Client: A lysine on a strand of the cell division protein ZapA, from a Bacteroidota bacterium, faces a cluster of glutamates on my antibody Fv.

The target sequence is: MKDKLSIKVSIAGRIYPVTIERSEEENVRKAVKAINEKVSDYEKNFDIKDRQDLLAMASLNFASKSVELEHSSHKDERSILDRLEKADKLISAELGR

The starting design is: VH: QVQLQESGAEVMKPGASVKISCKATGYSITEGIMEWVKQRPGHGLEWIGEIWVRLGFIYYNEKFKGKATFTADTSSNTAYMQLSSLTSEDSAVYYCARETPDDHYWGQGTTLTVSS VL: DIELTQSPATLSVTPGDSVSLSCRASQSVDDELHWYQQKSHESPRLLIKYATTLQSGIPSRFSGSGSGTDFTLSINSVETEDFGMYFCQQGYFVHSTFGGGTKLEIK

Co-folded model of the target and the binder:
């Protein structure tokens, strides 16, 4: 509770009160900036004026990136595990096991 | 054009309650938050709290918990603030306000005088 | 609660002078600092939003600067219509706060 903050953020022309963890404040502010930049890009490049449409497209963009990051993280973990397994096999062979 | 029209001046006795209205035109009060601000004669501005009408979130300045109560009537596009158990310290001008990234809109103010 | 300290409390000037008004926040409010003018018996009027952005319809002699904790409102060549109260407000937190104000008055 005492590690919570209630802040105001502006998203797509509307102000929202949000309650966040104090440790996440900087990340939340960066995320808001990224959303608004993407909304502005869609509005300018595709002549979209409807707020719901703008937010839907921005949401898809960021959700797609999140899914990609999830897949990349799993691949990195598997690669590390594969390298550890290979090292273990080499060590076992040298010891006559 | 966005406009906020508050109810007229009130003269009240200590211990009474008063309900100040803030009628919005030019936008729907469900589109954002409505704030309430107190200004005593010769003093600065003091935030009382806010209501996010669509989602029903209400935030009070701790000093005003139990003193102020926010409500809204979407059919009349009107926000309300009730002040209870009035004392002379409640004598002030009260504003409703709407903040957007593009502009900040203020009601004309409601003068409340609490006297015995 | 975050405090906004405005200085000076009163600023007496002659039309044509250039002035600076200070607003200091007790903790960072990033760029979520706004400046208002309030004339006698009127509602506050937004002058500067997000520390530096001049509001539409406000004369260009008004400007804002700063970020974080230290903010300045500047008026280049004060005009007679500029006399009145000036407030800063932080919109960073849900619990909004206002500075105590600076009175700009004729010398």
């Amino acid at each position: 509770m005492k590690d919570k903050l209630s802040i105001k953020v502006s998203i797509a022309g509307r102000i929202y009160p949000v309650t966040i963890e104090r440790s996440e404040e900087e990340n939340v502010r960066k995320a808001v900036k990224a959303i608004n930049e993407k909304v502005s890009d869609y509005e300018k490049n595709f002549d979209i004026k409807d707020r719901q449409d703008l937010l839907a497209m921005a949401s898809l963009n960021f959700a797609s990136k999140s899914v990609e990051l999830e897949h990349s993280s799993h691949k990195d973990e598997r690669s590390i595990l594969d390298r550890l397994e290979k090292a273990d096999k080499l060590i076992s062979a040298e010891l006559g096991r | 054009q966005v406009q906020l029209q508050e109810s007229g001046a009130e003269v009240m006795k200590p211990g009474a309650s008063v309900k100040i209205s803030c009628k919005a035109t030019g936008y729907s009060i469900t589109e954002g938050i409505m704030e309430w601000v107190k200004q005593r004669p010769g003093h600065g501005l003091e935030w009382i709290g806010e209501i996010w009408v669509r989602l029903g979130f209400i935030y009070y300045n701790e000093k005003f918990k139990g003193k102020a109560t926010f409500t809204a009537d979407t059919s009349s596009n009107t926000a309300y603030m009730q002040l209870s158990s009035l004392t002379s310290e409640d004598s002030a001008v009260y504003y409703c306000a709407r903040e957007t990234p593009d502009d900040h809109y203020w009601g004309q103010g409601t003068t409340l005088t609490v006297s015995s | 609660d975050i405090e906004l300290t405005q200085s000076p409390a009163t600023l007496s000037v002659t039309p044509g002078d250039s002035v600076s008004l200070s607003c200091r926040a007790s903790q960072s409010v990033d760029d979520e600092l706004h400046w208002y003018q309030q004339k006698s018996h009127e509602s506050p009027r937004l002058l500067i939003k997000y520390a530096t952005t001049l509001q539409s319809g406000i004369p260009s002699r008004f400007s804002g600067s700063g970020s974080g904790t230290d903010f300045t409102l500047s008026i280049n060549s004060v005009e007679t219509e500029d006399f009145g109260m000036y407030f800063c407000q932080q919109g960073y937190f849900v619990h909004s706060t206002f500075g105590g104000g600076t009175k700009l008055e004729i010398k």

What surrounds that lysine?

Consultant: Target Lys8 forms salt bridges with heavy-chain Glu35, Glu50 and Glu99. Heavy-chain loops cover target Ile15, Tyr16 and Pro17, while light-chain CDR-L3 pairs backbone to backbone with target Ser6 and Lys8. Numbering is sequential along each chain, and residues without a chain label are the target's. All structures and outcomes here are computed, with none measured experimentally.

Client: What does light-chain p.Gly91Asp do?

Consultant: It ranks worse than the start, which remains our reference, the best design so far. This CDR-L3 glycine only grazes Lys8. Aspartate could in principle attract the lysine, but the variant has no reliable pose to explain the result.

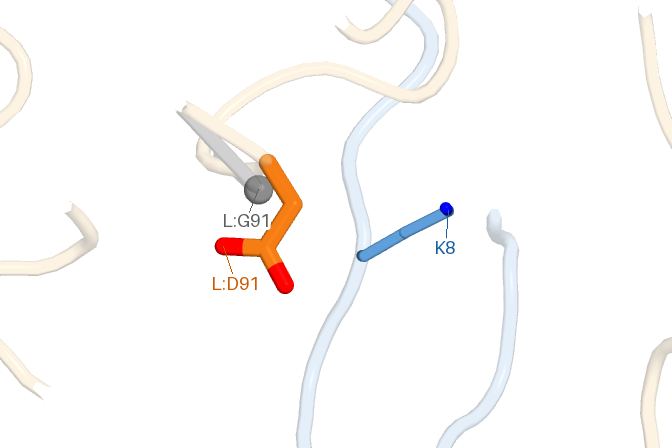
Light-chain p.Gly91Asp near Lys8, with the old side chain gray, the new one orange and target residues blue. The close-ups each come from a single predicted structure, whose polar contacts are dashed; a bond that most other predictions lack is treated as absent in the text.

Client: How about heavy-chain p.Pro101Ser + light-chain p.Phe93Leu?

Consultant: The pair comes out behind in the prediction. The CDR-H3 proline rests on Gly13 and Ile15, and the CDR-L3 phenylalanine on Ile7. Smaller replacements may weaken that packing, but their placement is uncertain and neither can be blamed alone.

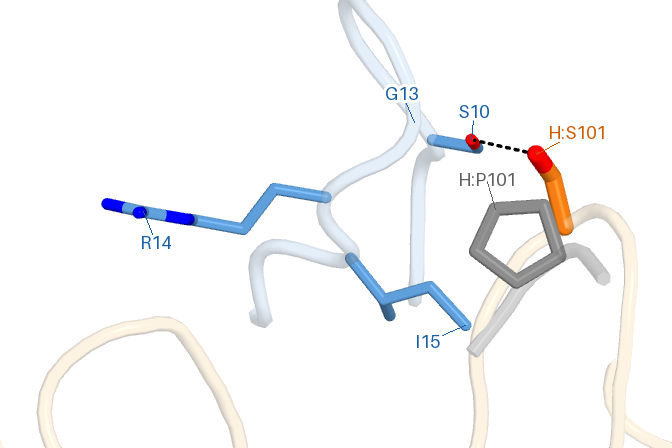
Heavy-chain p.Pro101Ser beside target Gly13 and Ile15.

Client: And heavy-chain p.Trp52Tyr?

Consultant: It ranks better and becomes the reference. Tyrosine keeps this CDR-H2 position against Tyr16 and Pro17 and adds a hydrogen bond to Arg14. Heavy-chain Leu55 now reaches Tyr16, and heavy-chain Phe57 reaches Pro17, suggesting that the smaller ring lets the loop settle closer.

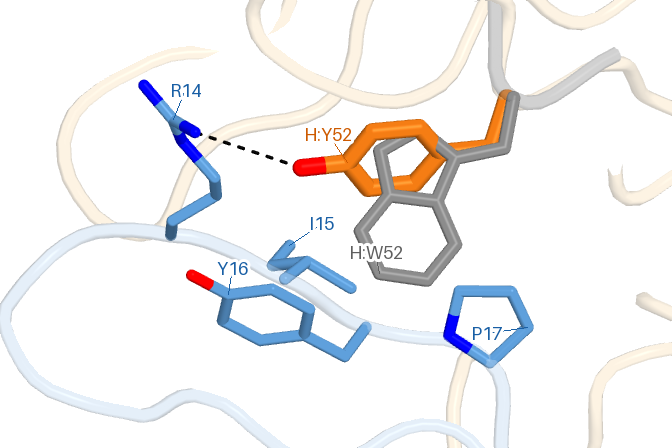
Heavy-chain p.Trp52Tyr with target Arg14, Tyr16 and Pro17.

Client: What happens with heavy-chain p.Pro101Val?

Consultant: It is predicted to be tolerated, ranking about level, so the reference stands. Valine covers Gly13 and Ile15 as proline does, although light-chain Tyr92 loses its packing against Glu25. Another compact, nonpolar residue seems sufficient here.

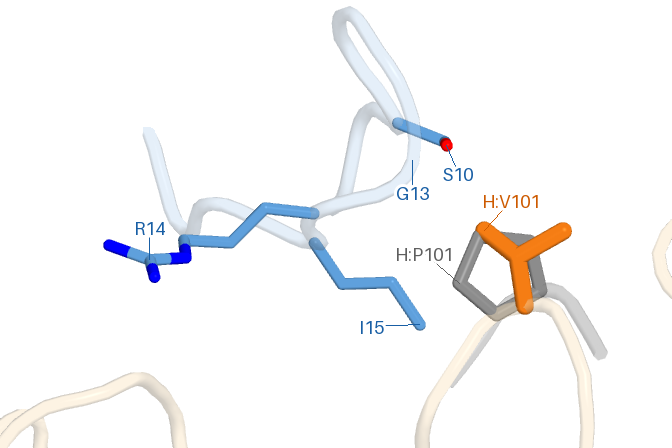
Heavy-chain p.Pro101Val beside target Gly13 and Ile15.

Client: What about heavy-chain p.Tyr59Pro + light-chain p.Phe93Val?

Consultant: The modelled interaction gets weaker. Proline gives up the CDR-H2 tyrosine's contact with Pro17, and valine touches Leu5 instead of Ile7. Heavy-chain Leu55 gains Pro17, but heavy-chain Ile33 loses it, and heavy-chain Tyr52 lets go of Arg14 and Tyr16. Either edit could be shifting the interface.

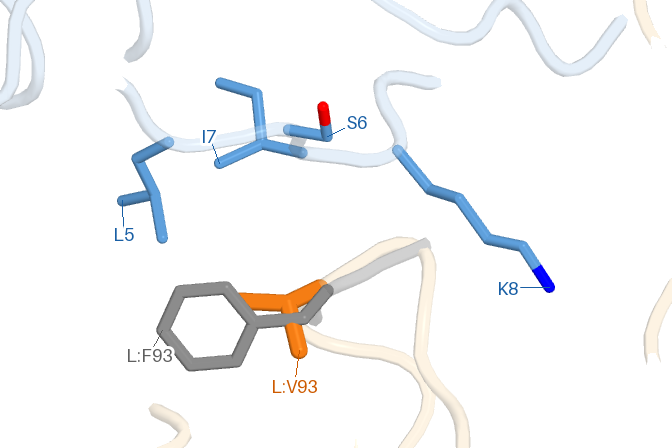
Light-chain p.Phe93Val near target Leu5 and Ile7.

Client: How does heavy-chain p.Tyr59His fare?

Consultant: It ranks about the same and is not carried forward. Histidine lies against Pro17 just as tyrosine does, so that contact apparently accepts a smaller, more polar ring.

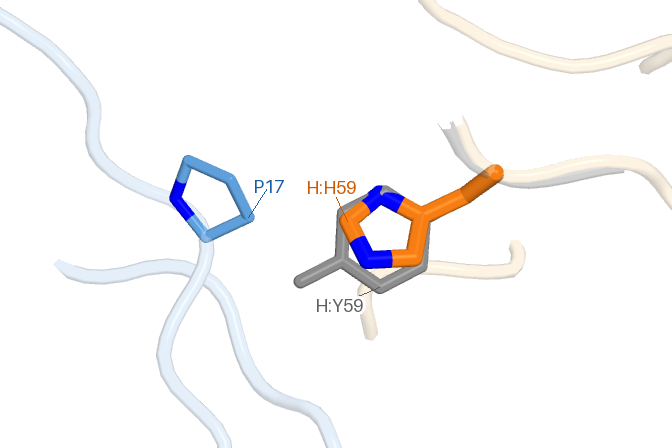
Heavy-chain p.Tyr59His at target Pro17, with the old binder laid onto the new pose.

Client: And light-chain p.Phe93Asn?

Consultant: That is inferior by the score. A small amide is probably a poor substitute for phenylalanine against hydrophobic Ile7, though no dependable pose shows where it goes.

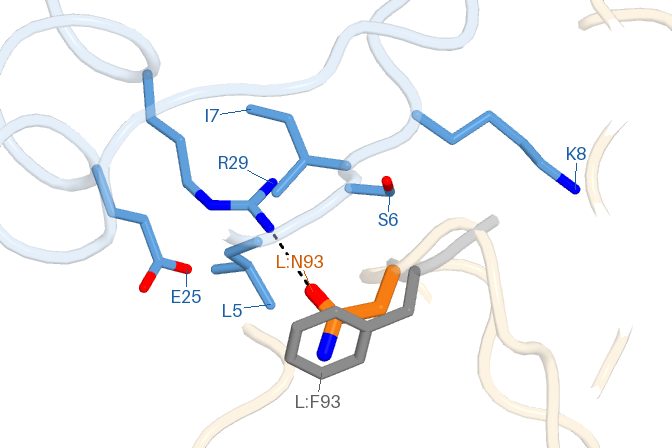
Light-chain p.Phe93Asn near target Leu5, Ile7 and Glu25.

Client: What comes of heavy-chain p.Ile33Lys + p.Tyr52Phe?

Consultant: Together they are predicted to be damaging. In CDR-H1, isoleucine on Pro17 gives way to a lysine that touches Ile15 and sits near Lys8, and heavy-chain Glu35 loses its salt bridge. Phenylalanine retains the ring packing but drops the Arg14 hydrogen bond. Charge repulsion is plausible, but this trial does not isolate it.

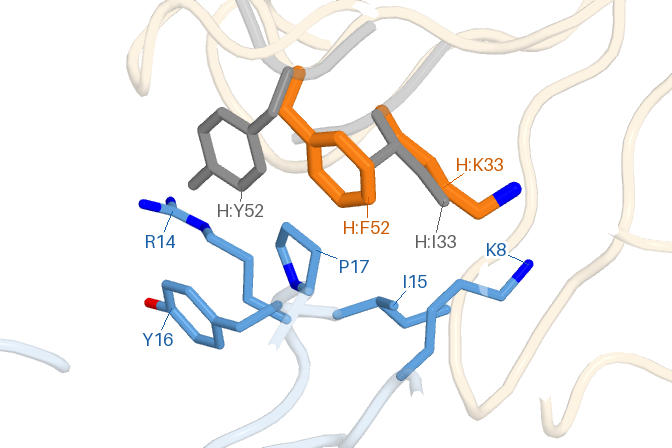
Heavy-chain p.Ile33Lys + p.Tyr52Phe with target Lys8 and Arg14 through Pro17.

Client: What is the effect of heavy-chain p.Glu99Leu?

Consultant: It comes out ahead in the prediction and is the new reference. This CDR-H3 position surrenders its Lys8 salt bridge and now only brushes Ile15, while heavy-chain Glu31 gains a backbone hydrogen bond to Arg14. The contacts do not fully explain the gain; perhaps removing a glutamate eases the crowding of negative charge.

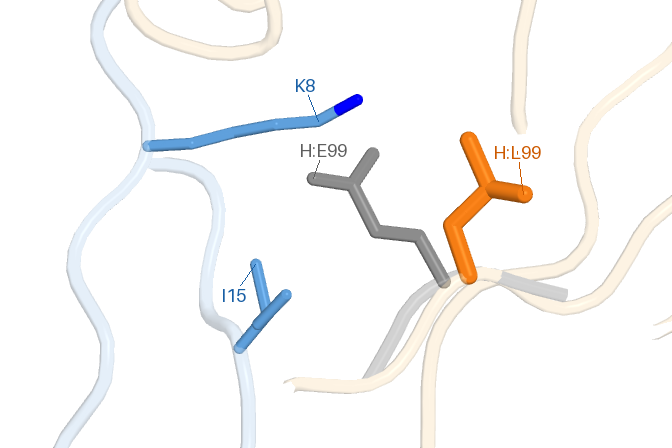
Heavy-chain p.Glu99Leu near target Lys8 and Ile15.

Client: And heavy-chain p.Tyr59Met + light-chain p.Phe93Tyr?

Consultant: The combination is superior by the score, and both edits join the reference. Methionine merely skims Ser6, abandoning Pro17 and a hydrogen bond to Thr19. The new tyrosine keeps the ring on Leu5 and Ile7 and takes over packing and hydrogen bonding with Glu25 from light-chain Tyr92. Its hydroxyl may suit this polar edge of a hydrophobic patch, though the credit cannot be divided.

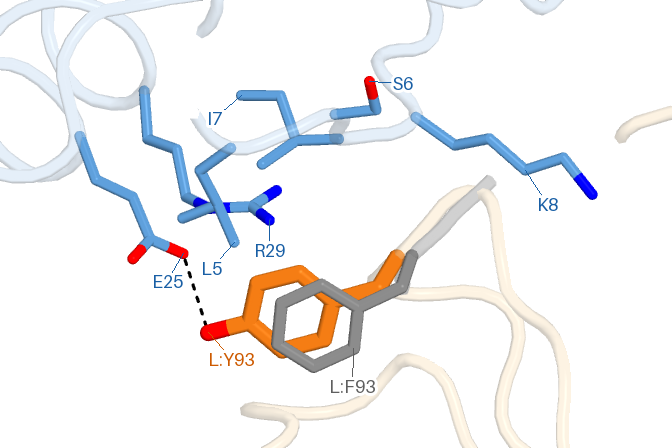
Light-chain p.Phe93Tyr with target Leu5, Ile7 and Glu25.

Client: How about light-chain p.Val94Ile?

Consultant: It ranks far worse. The backbone bond to Ser6 survives, as does contact with Pro17, but packing moves from Ile7 to Lys8, and heavy-chain Glu31 loses its Arg14 bond. So large an effect from one extra carbon suggests a tight fit beside the paired backbones.

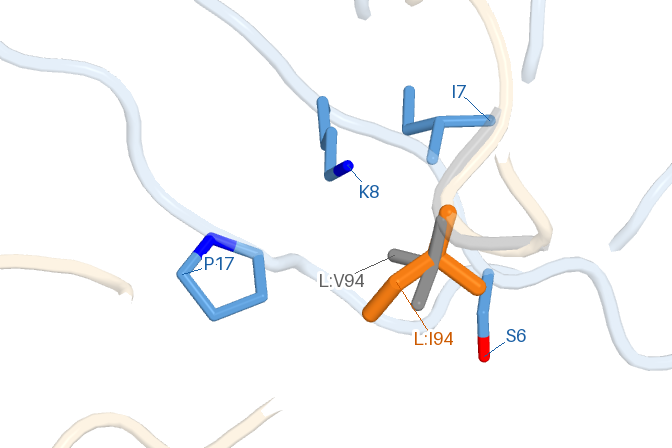
Light-chain p.Val94Ile among target Ser6, Ile7, Lys8 and Pro17.

Client: What does heavy-chain p.Tyr52Glu + light-chain p.Val94Gln give?

Consultant: The modelled interaction gets much weaker. Glutamine keeps valine's contacts, adds a Ser6 hydrogen bond and reaches Lys8. Glutamate, however, makes no lasting contact, and heavy-chain Leu55 and Phe57 also leave Tyr16 and Pro17. Losing the ring and crowding the strand could both contribute.

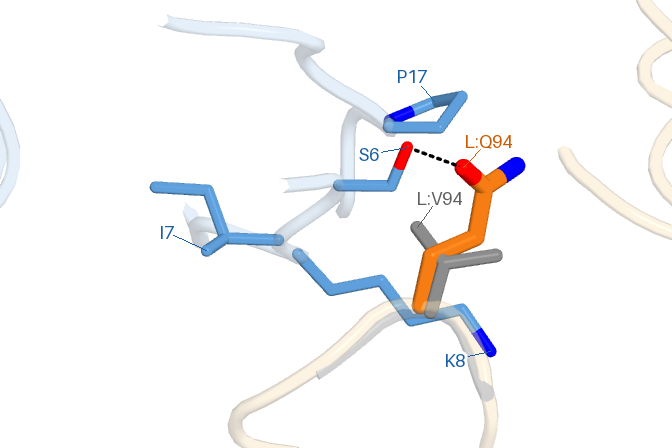
Light-chain p.Val94Gln among target Ser6, Ile7, Lys8 and Pro17.

Client: And heavy-chain p.Tyr52Phe + light-chain p.Tyr50Glu?

Consultant: This pair falls behind in the prediction. Phenylalanine still covers Tyr16 and Pro17, while the CDR-L2 glutamate loses tyrosine's faint contact with Ile15. The missing heavy-chain hydroxyl or the added charge might matter, but the contacts leave the cause open.

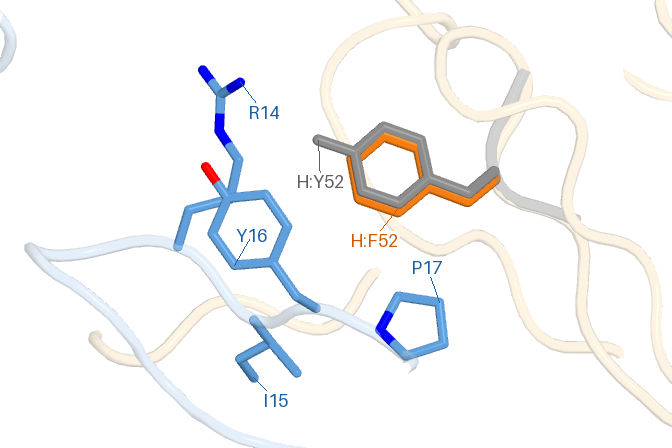
Heavy-chain p.Tyr52Phe with target Arg14, Tyr16 and Pro17.

Client: What happens with heavy-chain p.Glu50Phe?

Consultant: It is predicted to be severely damaging. This CDR-H2 position trades its Lys8 salt bridge for packing on Pro17, while heavy-chain Glu31, Ile33 and Tyr52 lose contacts with Arg14, Ile15 and Tyr16, respectively. The ring probably displaces its neighbours besides removing a useful charge.

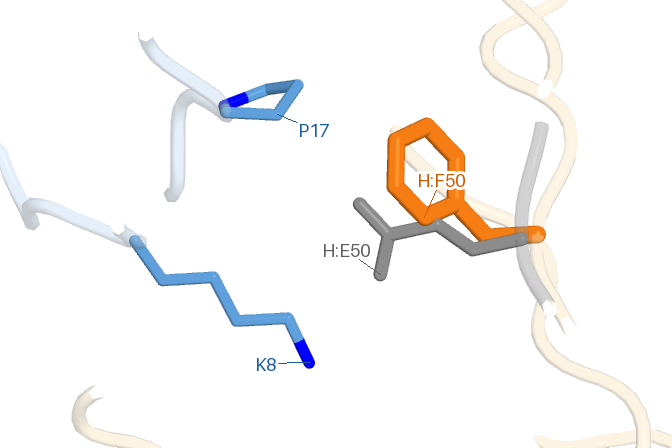
Heavy-chain p.Glu50Phe near target Lys8 and Pro17.

Client: How does heavy-chain p.Pro101Tyr do?

Consultant: It ranks worse. Tyrosine gains a backbone bond with Gly13, and new polar contacts appear elsewhere, but it leaves Ile15. Since the tolerated valine keeps Ile15 covered, that packing may be worth more than the added bonds.

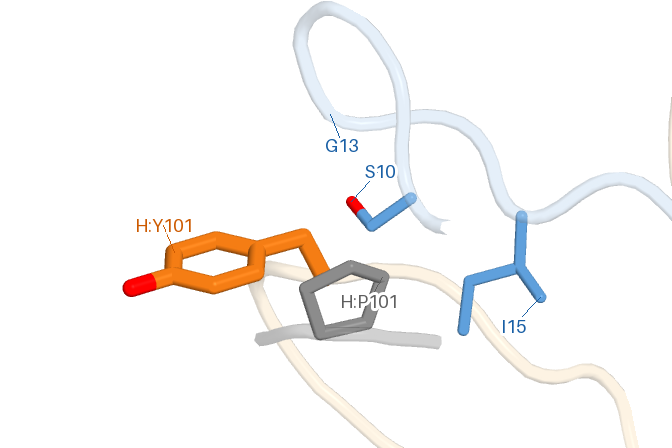
Heavy-chain p.Pro101Tyr beside target Ser10, Gly13 and Ile15.

Client: What about heavy-chain p.Tyr52Ile?

Consultant: It is far inferior by the score. Isoleucine holds Pro17 but loses Tyr16, and heavy-chain Glu31, Ile33 and Leu55 shed contacts too. A branched side chain apparently cannot replace a flat ring across this surface.

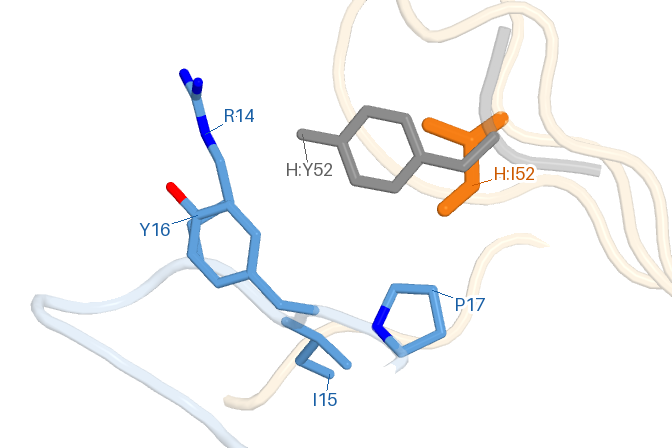
Heavy-chain p.Tyr52Ile with target Arg14, Tyr16 and Pro17.

Client: Where does that leave the design?

Consultant: The best overall carries heavy-chain p.Trp52Tyr + p.Tyr59Met + p.Glu99Leu and light-chain p.Phe93Tyr. It ranks far better than the start, with moderate confidence in its predicted interface.

Its sequence is: VH: QVQLQESGAEVMKPGASVKISCKATGYSITEGIMEWVKQRPGHGLEWIGEIYVRLGFIMYNEKFKGKATFTADTSSNTAYMQLSSLTSEDSAVYYCARLTPDDHYWGQGTTLTVSS VL: DIELTQSPATLSVTPGDSVSLSCRASQSVDDELHWYQQKSHESPRLLIKYATTLQSGIPSRFSGSGSGTDFTLSINSVETEDFGMYFCQQGYYVHSTFGGGTKLEIK

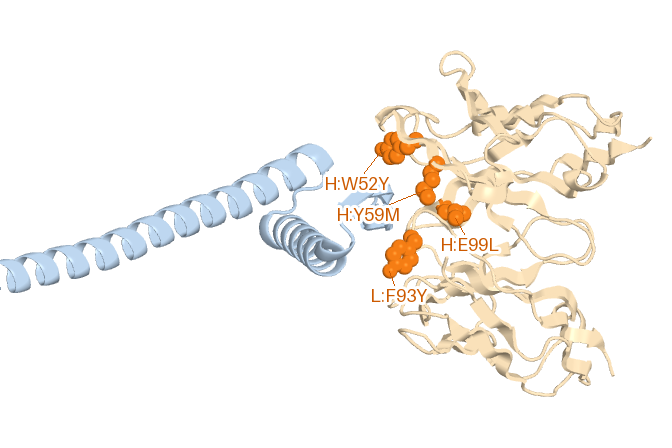
The whole final complex, with the target pale blue, the binder pale orange and side chains that differ from the start as orange spheres.

Client: So what does this target want from a binder?

Consultant: The predictions favor tyrosine at heavy-chain 52 over Tyr16 and Pro17, supported by heavy-chain Ile33, Leu55 and Phe57, and compact proline or valine at heavy-chain 101 against Ile15. Around Lys8, they favor keeping heavy-chain Glu35 and Glu50, with leucine preferred to another acid at heavy-chain 99. Heavy-chain 59 seems more permissive.

In the light chain, they favor Gly91 and backbone pairing through light-chain Tyr92 and Val94, with an aromatic residue between them, tyrosine in the best design, spanning Leu5, Ile7 and Glu25. They argue against enlarging light-chain 94, losing the ring at heavy-chain 52 or light-chain 93, and placing bulky rings at heavy-chain 50 or 101. More tentatively, they disfavor positive charge beside Lys8.